Edits to a nanobody against the MqsR family toxin of Megamonas hypermegale

A cysteine, set on a helix among charged and aliphatic neighbors, marks the site that this nanobody addresses on the MqsR family toxin of a type II toxin-antitoxin system from Megamonas hypermegale. All structures here are computer models, and all effects on binding are predicted from those models rather than measured.

Target sequence: MSSIDDIEEFLCKVRVLIANNKFRFLKKRKKNMISLALLGLTPEDIPEIIAELRYENYSSGPEDDRDREDKNCIWVFGYQYEEYEIYIKLKITTEELLNISFHIAEYPMKYPHKN

Starting nanobody sequence: EVQLVESGGGLVQAGDSLRLSCTASGRTDSILAMAWFRQAPGKEREFVSVIVWRSGFADYADSVRGRFSISADSAKNTVYLQMNSLKPEDTAVYYCAVQRRGVILRVNEAEGYLHWGQGTQVTVSS

The predicted pose of the binder on its target:
């Protein structure tokens, strides 16, 4: 579980990368595209939502990306959008912010720093 | 509650280098990111560079990428802007700005910053 300071530092890096157009969304994941359609959003809407994340939205991470052998790089956030809870999974690579998951949460999410 | 003092400006010739400093004092434990902006006469403040305070993660406006380098010395509460290969177009007042924790604002826009220094003049002659 990360501290509020660590989460805010991560989110600051996220905002830097978005502001400099260093953002990539995994469109190939079917769950992502199905959820965007249900939410009435397009991939072009995603960066503004991610840039609005706060430490209260933190759910888990950093965790290892075992598929890529990258350590301590996977962060999970939840975001309330209308009546839906969106599951957001992020990874910072050497050059960009990668949005791995952006879909309606299948189970209620936990928020360690939310009051 | 956070005070910022810039230094290191001056008059130089095109192609020269210059290093700006910005020292923070007061409530420095809340600093999340520090940035440099610049303002030429008759223009709005324009983003130059930003550094995430603890990690040193940095980025730059396209107009200065490859020529300018931002760095921080957290022990001295100081951020630096190394400016190489200066051009007349770089002539401006350079401002240091701070983004504090608990604020979610855009890092490359002036309205994202509430704490500013008084500025230091950089003049590049041809």
């Amino acid at each position: 579980m990360s501290s509020i300071d660590d989460i805010e530092e991560f989110l600051c890096k996220v905002r830097v990368l978005i502001a400099n157009n260093k953002f990539r969304f995994l469109k190939k994941r079917k769950k992502n595209m199905i959820s965007l359609a249900l939410l009435g959003l397009t991939p072009e809407d995603i960066p503004e939502i991610i840039a609005e994340l706060r430490y209260e939205n933190y759910s888990s991470g950093p965790e290892d990306d075992r598929d890529r052998e990258d350590k301590n790089c996977i962060w999970v956030f939840g975001y309330q959008y209308e009546e839906y809870e969106i599951y957001i999974k992020l990874k910072i690579t050497t050059e960009e912010l990668l949005n791995i998951s952006f879909h309606i949460a299948e189970y209620p999410m936990k928020y360690p720093h939310k009051n | 509650e956070v005070q910022l003092v810039e230094s290191g400006g001056g008059l130089v010739q095109a192609g020269d280098s210059l290093r700006l400093s910005c020292t923070a004092s007061g409530r420095t434990d809340s600093i999340l990111a520090m940035a440099w902006f610049r303002q030429a006469p008759g223009k709005e403040r324009e983003f130059v560079s930003v550094i995430v305070w603890r990690s040193g993660f940095a980025d730059y406006a396209d107009s200065v990428r490859g020529r300018f380098s931002i760095s921080a010395d957290s022990a001295k509460n100081t951020v630096y802007l190394q400016m190489n290969s200066l051009k007349p177009e770089d002539t401006a007042v350079y401002y240091c700005a701070v983004q504090r924790r608990g604020v979610i604002l855009r890092v490359n826009e002036a309205e994202g910053y509430l704490h500013w220094g008084q500025g230091t003049q950089v003049t590049v002659s041809s």

Numbering runs sequentially along each chain and follows no antibody scheme. In the starting design, binder Leu32 of CDR1 and Val52 of CDR2 lie against the cysteine, target Cys12. To one side are the target's acidic Asp5, Asp6, Glu8 and Glu9, and to the other its Lys13, Arg15, Val16, Leu17, Ala19 and Asn20. Each candidate is made from and compared with the reference, the best design so far.

Candidate 1 carries L32G in CDR1 and scores far below the starting design. Binder Leu32 rests on target Glu8 and Cys12, and glycine has no side chain to fill that space. The candidate cannot be placed reliably on the target, so lost packing and a looser loop are only inferred causes.

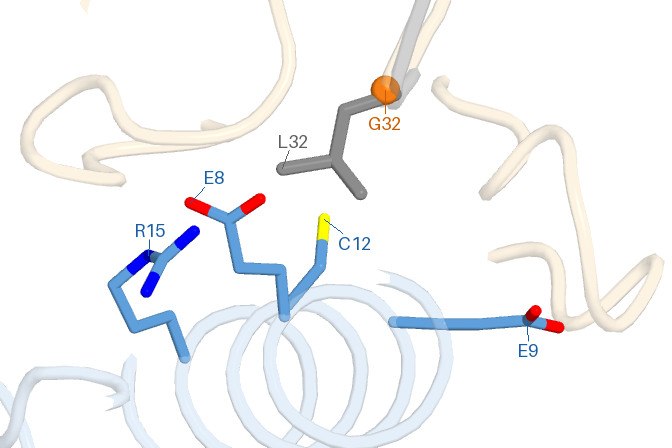
L32G laid onto the reference pose near target Glu8, Glu9, Cys12 and Arg15, with the old side chain in gray, the new residue in orange and the target's residues in blue. These views use one predicted model apiece and draw its polar contacts as dashes; only those that persist from model to model count as bonds in the text.

Candidate 2 combines F57D in CDR2 with G102D in CDR3, and the pair is computed to be strongly unfavorable. In the reference, binder Phe57 covers target Lys13, Val16 and Leu17, while the backbone of binder Gly102 hydrogen-bonds to target Glu8. No dependable complex emerges for the candidate. One new carboxylate would face a largely nonpolar patch and the other an acid, so either could be responsible.

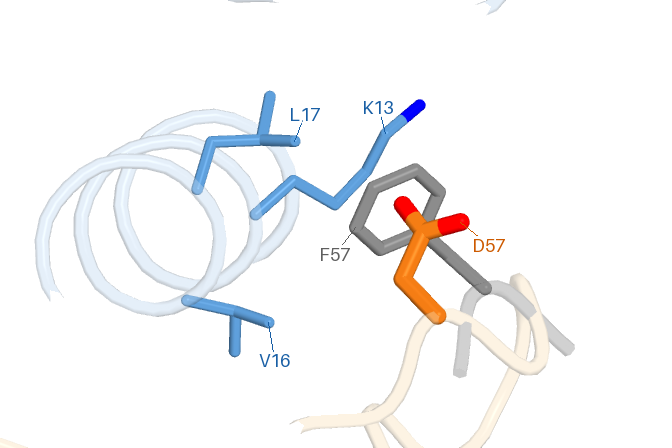
The F57D edit beside target Lys13, Val16 and Leu17.

Candidate 3, with F57L in CDR2 and R101Y in CDR3, has a higher predicted affinity than the reference. Binder Leu57 covers the same target residues as the phenylalanine did. Binder Tyr101 stays against target Asp5 but gives up the arginine's salt bridge to it and its contact with Glu8. Among other shifts, binder Leu32 and Arg54 settle against target Glu9, while binder Ser55 loses its hydrogen bond to that residue. The gain cannot be assigned to either edit alone, and both pass into the new reference.

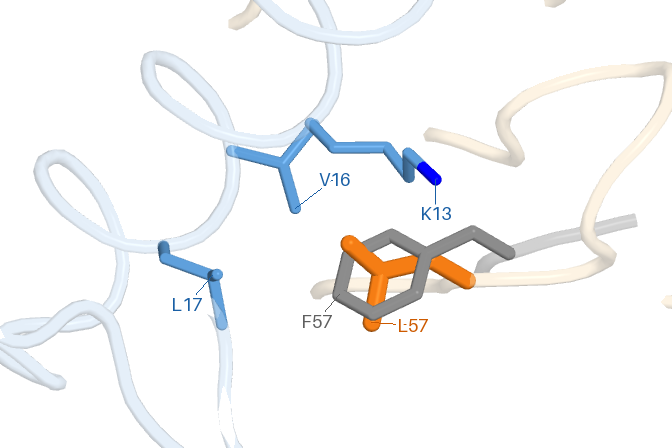
The F57L edit beside target Lys13, Val16 and Leu17.

Candidate 4 pairs L57P with Y101D and is predicted to impair binding severely. The edits replace the binder leucine on target Lys13, Val16 and Leu17 and the tyrosine on target Asp5, and the resulting pose is uncertain. Proline may distort the CDR2 backbone, and aspartate may be repelled by Asp5, but the two effects are not separated.

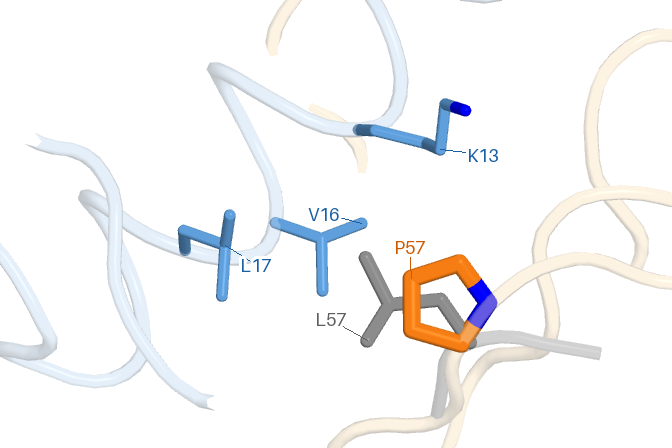
L57P superimposed on the reference pose, with target Lys13, Val16 and Leu17.

For candidate 5, A33H in CDR1 together with L57D, the predicted effect is large and negative. Binder Ala33 only grazes target Cys12, and a histidine may not fit there. Aspartate again puts a charge where binder Leu57 meets target Val16 and Leu17, although Lys13 is also close. With two edits and no trustworthy pose, both explanations are tentative.

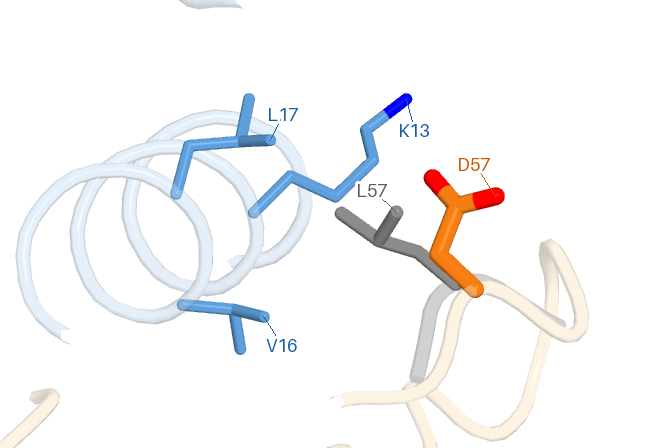
L57D superimposed on the reference pose, with target Lys13, Val16 and Leu17.

Candidate 6 joins L32I to the reversion Y101R and scores below the reference. Binder Ile32 touches target Glu8, Glu9 and Cys12, as leucine does, and binder Arg101 recovers its salt bridge with target Asp5 and its contact with Glu8. These contacts do not explain the decline, but they show that a candidate can regain a salt bridge and still lose ground.

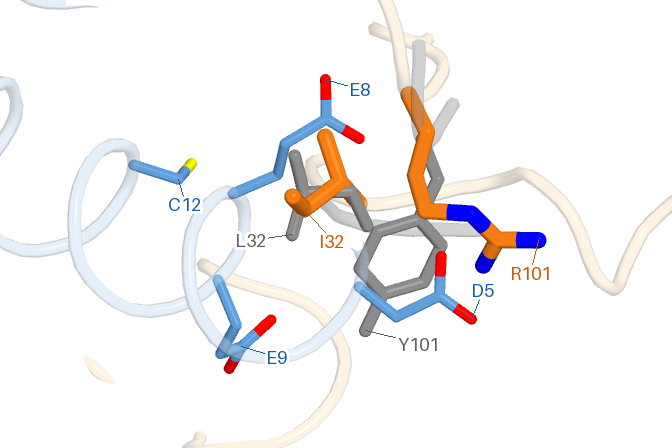
The L32I and Y101R edits with target Asp5, Glu8, Glu9 and Cys12.

Candidate 7 introduces V103Y in CDR3, and the predicted effect is about neutral. Neither valine nor tyrosine at this binder position keeps a consistent contact with the target, which probably explains why the larger ring matters so little. The reference keeps Val103.

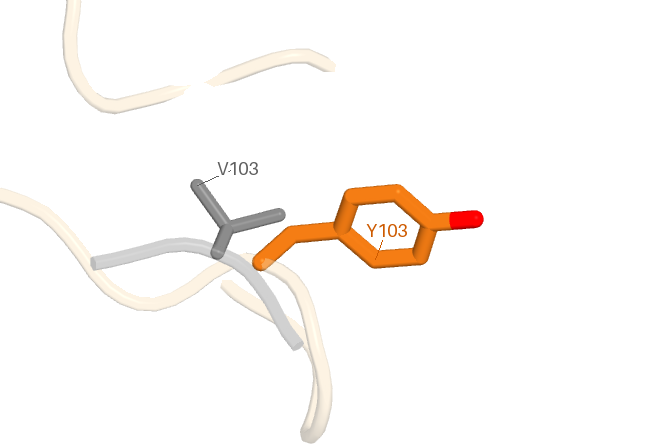
The V103Y edit, with no target residue near enough to be drawn.

Candidate 8 has Y101L alone, and its predicted affinity is much lower. Binder Leu101 still meets target Asp5 and also reaches Glu8, so the contacts offer no clear cause. The comparison does isolate a preference for tyrosine over leucine, perhaps because a flat ring with a polar tip suits this acidic surface better than a branched hydrocarbon.

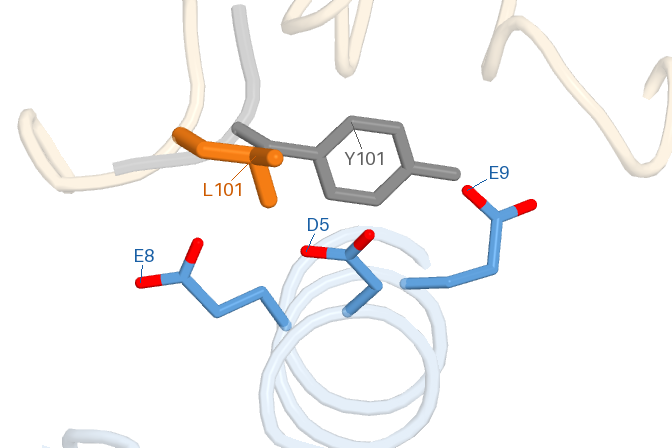
The Y101L edit with target Asp5, Glu8 and Glu9.

Candidate 9, L105G in CDR3, is predicted to improve binding. Binder Leu105 makes only glancing contact with target Arg15, whereas Gly105 forms a backbone hydrogen bond to it. Glycine allows main-chain angles that other residues resist, and may let the loop turn a carbonyl toward the guanidinium group at little cost in packing. The edit is carried forward.

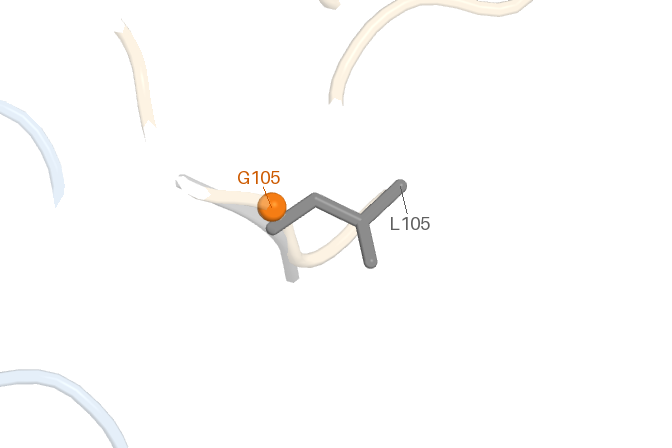
The L105G edit, with no target residue near enough to be drawn.

In candidate 10, the CDR2 edit D59Y is computed to be unfavorable. Binder Asp59 lies against target Asn20 and hydrogen-bonds to it. Tyrosine touches both Ala19 and Asn20 but bonds to the backbone of Ala19 instead. Meanwhile binder Tyr101 loses a contact that it makes with target Glu8 in the current reference, and binder Asn108 leaves target Ala19. The larger ring seems to cost more than its new contacts return.

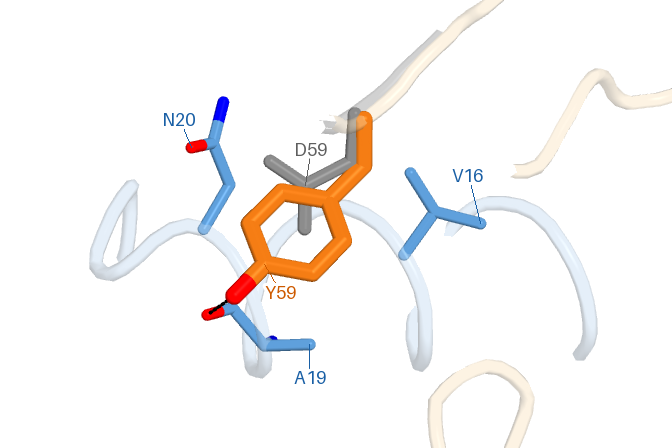
The D59Y edit with target Val16, Ala19 and Asn20.

Candidate 11 carries V50T in CDR2 and G102I in CDR3, and it scores far below the reference. Binder Val50 is at the fringe of target Val16, and the backbone of binder Gly102 bonds to target Glu8. Modelling yields no convincing arrangement for the edited binder. A branched side chain may crowd the loop at position 102, although the added polarity at position 50 could also contribute.

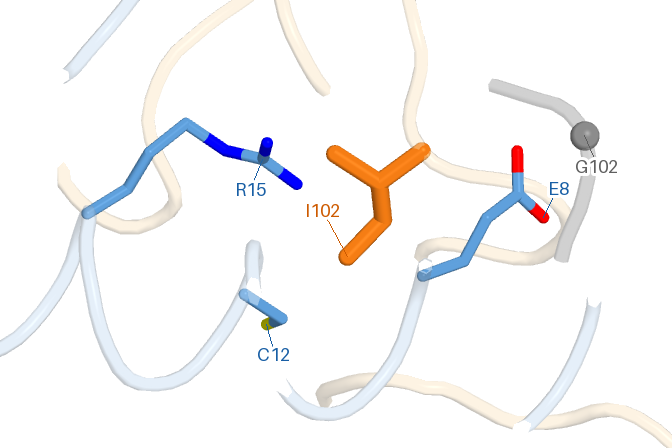
G102I laid onto the reference pose, with target Glu8, Cys12 and Arg15.

Candidate 12, with G102N by itself, has a lower predicted affinity. Binder Asn102 preserves the backbone hydrogen bond to target Glu8, so no lost contact accounts for the result. A need for glycine's small size or flexibility would fit this candidate as well as those that include aspartate or isoleucine here.

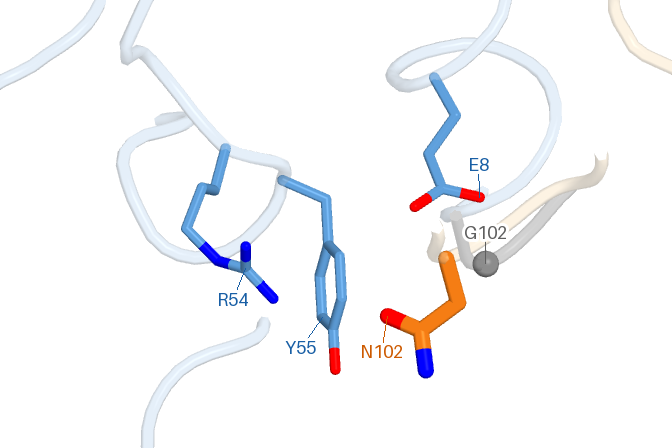
The G102N edit with target Glu8, Arg54 and Tyr55.

Candidate 13 introduces I104Y in CDR3, and the predicted effect is positive. Binder Ile104 leans on the target's Arg54, in a loop beside the helix. Tyrosine keeps that contact, extends over target Glu8, and hydrogen-bonds to Glu8 and to the backbone of target Tyr55. Its reach and its hydroxyl, which can both donate and accept, plausibly let it bridge helix and loop. Binder Gln99 and the backbone of binder Val103 also gain hydrogen bonds to target Arg15, while binder Arg106 loses its salt bridge with target Glu48. This candidate becomes the reference.

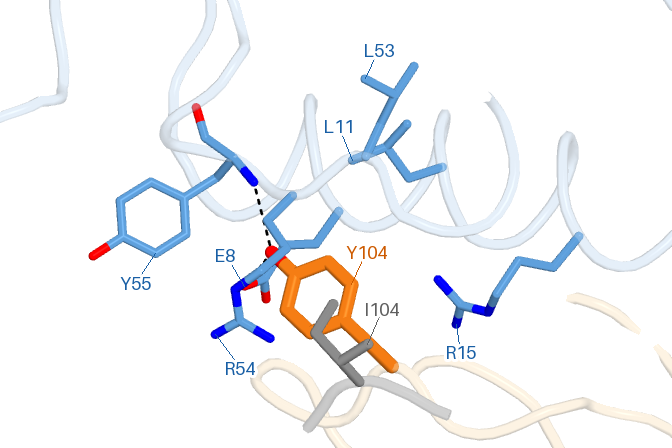
The I104Y edit with target Glu8, Leu11, Arg15, Leu53, Arg54 and Tyr55.

Candidate 14, R54D in CDR2, is predicted to impair binding greatly. The binder's Arg54 forms salt bridges with target Asp6 and Glu9 and lies along Glu9. Aspartate removes these interactions and puts a negative charge near Glu9, probably turning attraction into repulsion. The salt bridge from binder Arg106 to target Glu48 returns but does not compensate.

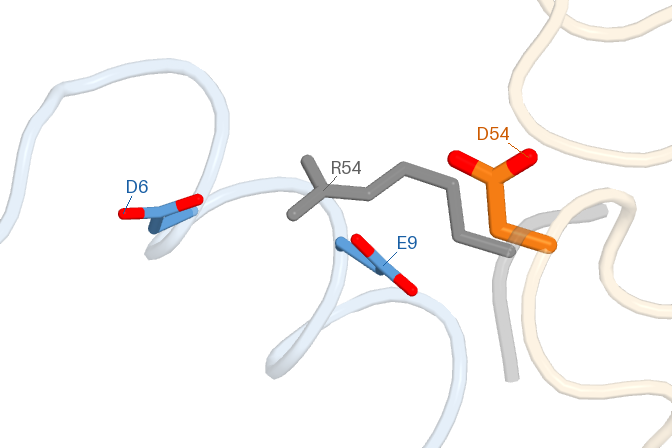
The binder's R54D edit with target Asp6 and Glu9.

In candidate 15, the neighboring edit S55M is computed to be highly unfavorable. Binder Ser55 only brushes target Glu9 and Lys13. Methionine makes fuller contact with Lys13, and binder Leu32 gains contact with target Glu8, but binder Arg54 loses its salt bridge to target Asp6 and its packing against Glu9. The longer side chain may dislodge a neighbor that matters more.

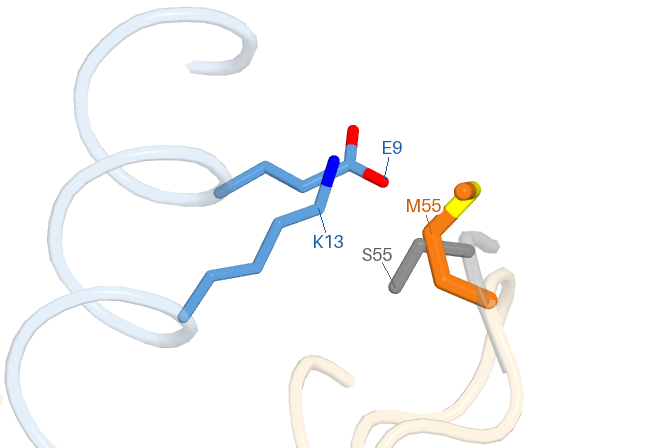
The S55M edit with target Glu9 and Lys13.

Candidate 16 has V107L in CDR3, and its predicted affinity is far lower. Binder Val107 sits against target Arg15 and Val16, and with leucine in its place the nanobody finds no well-defined position. Since both residues are hydrophobic, the likely problem is shape, with too little room for a side chain that is longer and branches farther out.

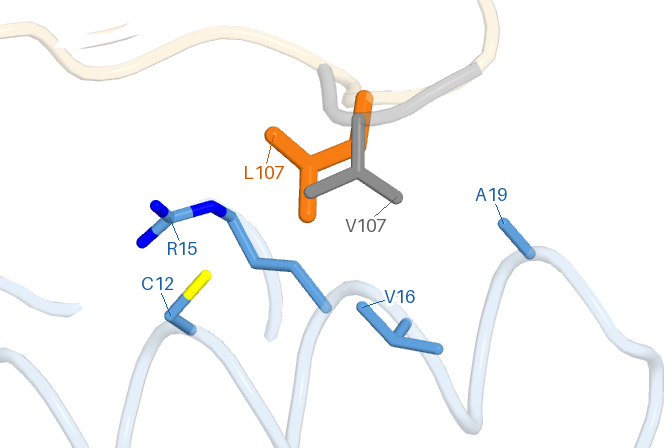
The V107L edit with target Cys12, Arg15, Val16 and Ala19.

Candidate 17 applies D59Y to the reference that now contains Tyr104, and it scores far below that reference. Binder Tyr59 again trades the hydrogen bond to target Asn20 for one to the backbone of Ala19. This time binder Gln99 and Val103 lose their bonds to target Arg15, and gains elsewhere, including binder Val52 against target Cys12 and binder Arg106 paired with target Glu48, do not make up the difference. The disturbance around Arg15 may explain why the penalty is larger than before.

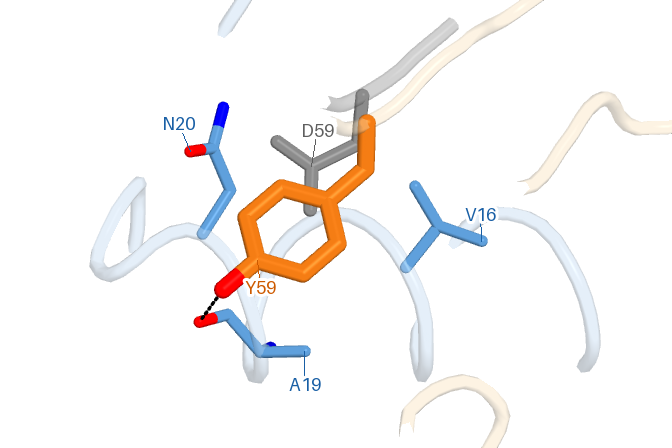
The D59Y edit of candidate 17 with target Val16, Ala19 and Asn20.

The best design overall is candidate 13, which carries F57L, R101Y, I104Y and L105G. It scores far above the starting design, and its interface is predicted with confidence.

Final nanobody sequence: EVQLVESGGGLVQAGDSLRLSCTASGRTDSILAMAWFRQAPGKEREFVSVIVWRSGLADYADSVRGRFSISADSAKNTVYLQMNSLKPEDTAVYYCAVQRYGVYGRVNEAEGYLHWGQGTQVTVSS

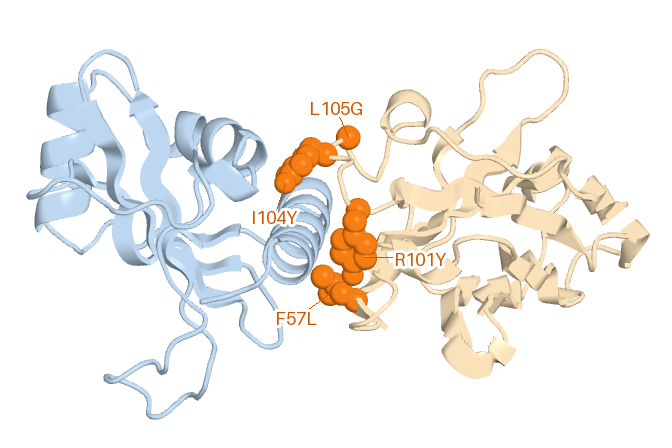
The whole final complex, with the target in pale blue, the binder in pale orange and the side chains that differ from the start as orange spheres.

The predictions favor a binder that follows the changing chemistry along the target helix. At the acidic end, they favor arginine at binder position 54 to pair with target Asp6 and Glu9, a small neighbor such as Ser55, and tyrosine at 101 against target Asp5 and Glu8. Across the middle, they favor well-fitted hydrophobic side chains: binder Leu32 on target Cys12, binder Leu57 on target Lys13, Val16 and Leu17, and the compact binder Val107 on target Arg15 and Val16. At the far end, binder Asp59 supplies a short polar partner for target Asn20. In CDR3, the preferred arrangement has Tyr104 linking target Glu8 to the backbone of target Tyr55, and glycines at 102 and 105 offering their backbones to target Glu8 and Arg15.

The predictions disfavor removing the side chain at binder position 32, reversing the charge at 54, placing leucine at 101, and adding bulk at 55, 59, 102 or 107. Aspartate and proline at 57 also look best avoided, although they appear only alongside other edits. A new contact is best judged together with what it displaces, especially the binder's salt bridges to target Asp6 and Glu9 and its hydrogen bonds to target Arg15.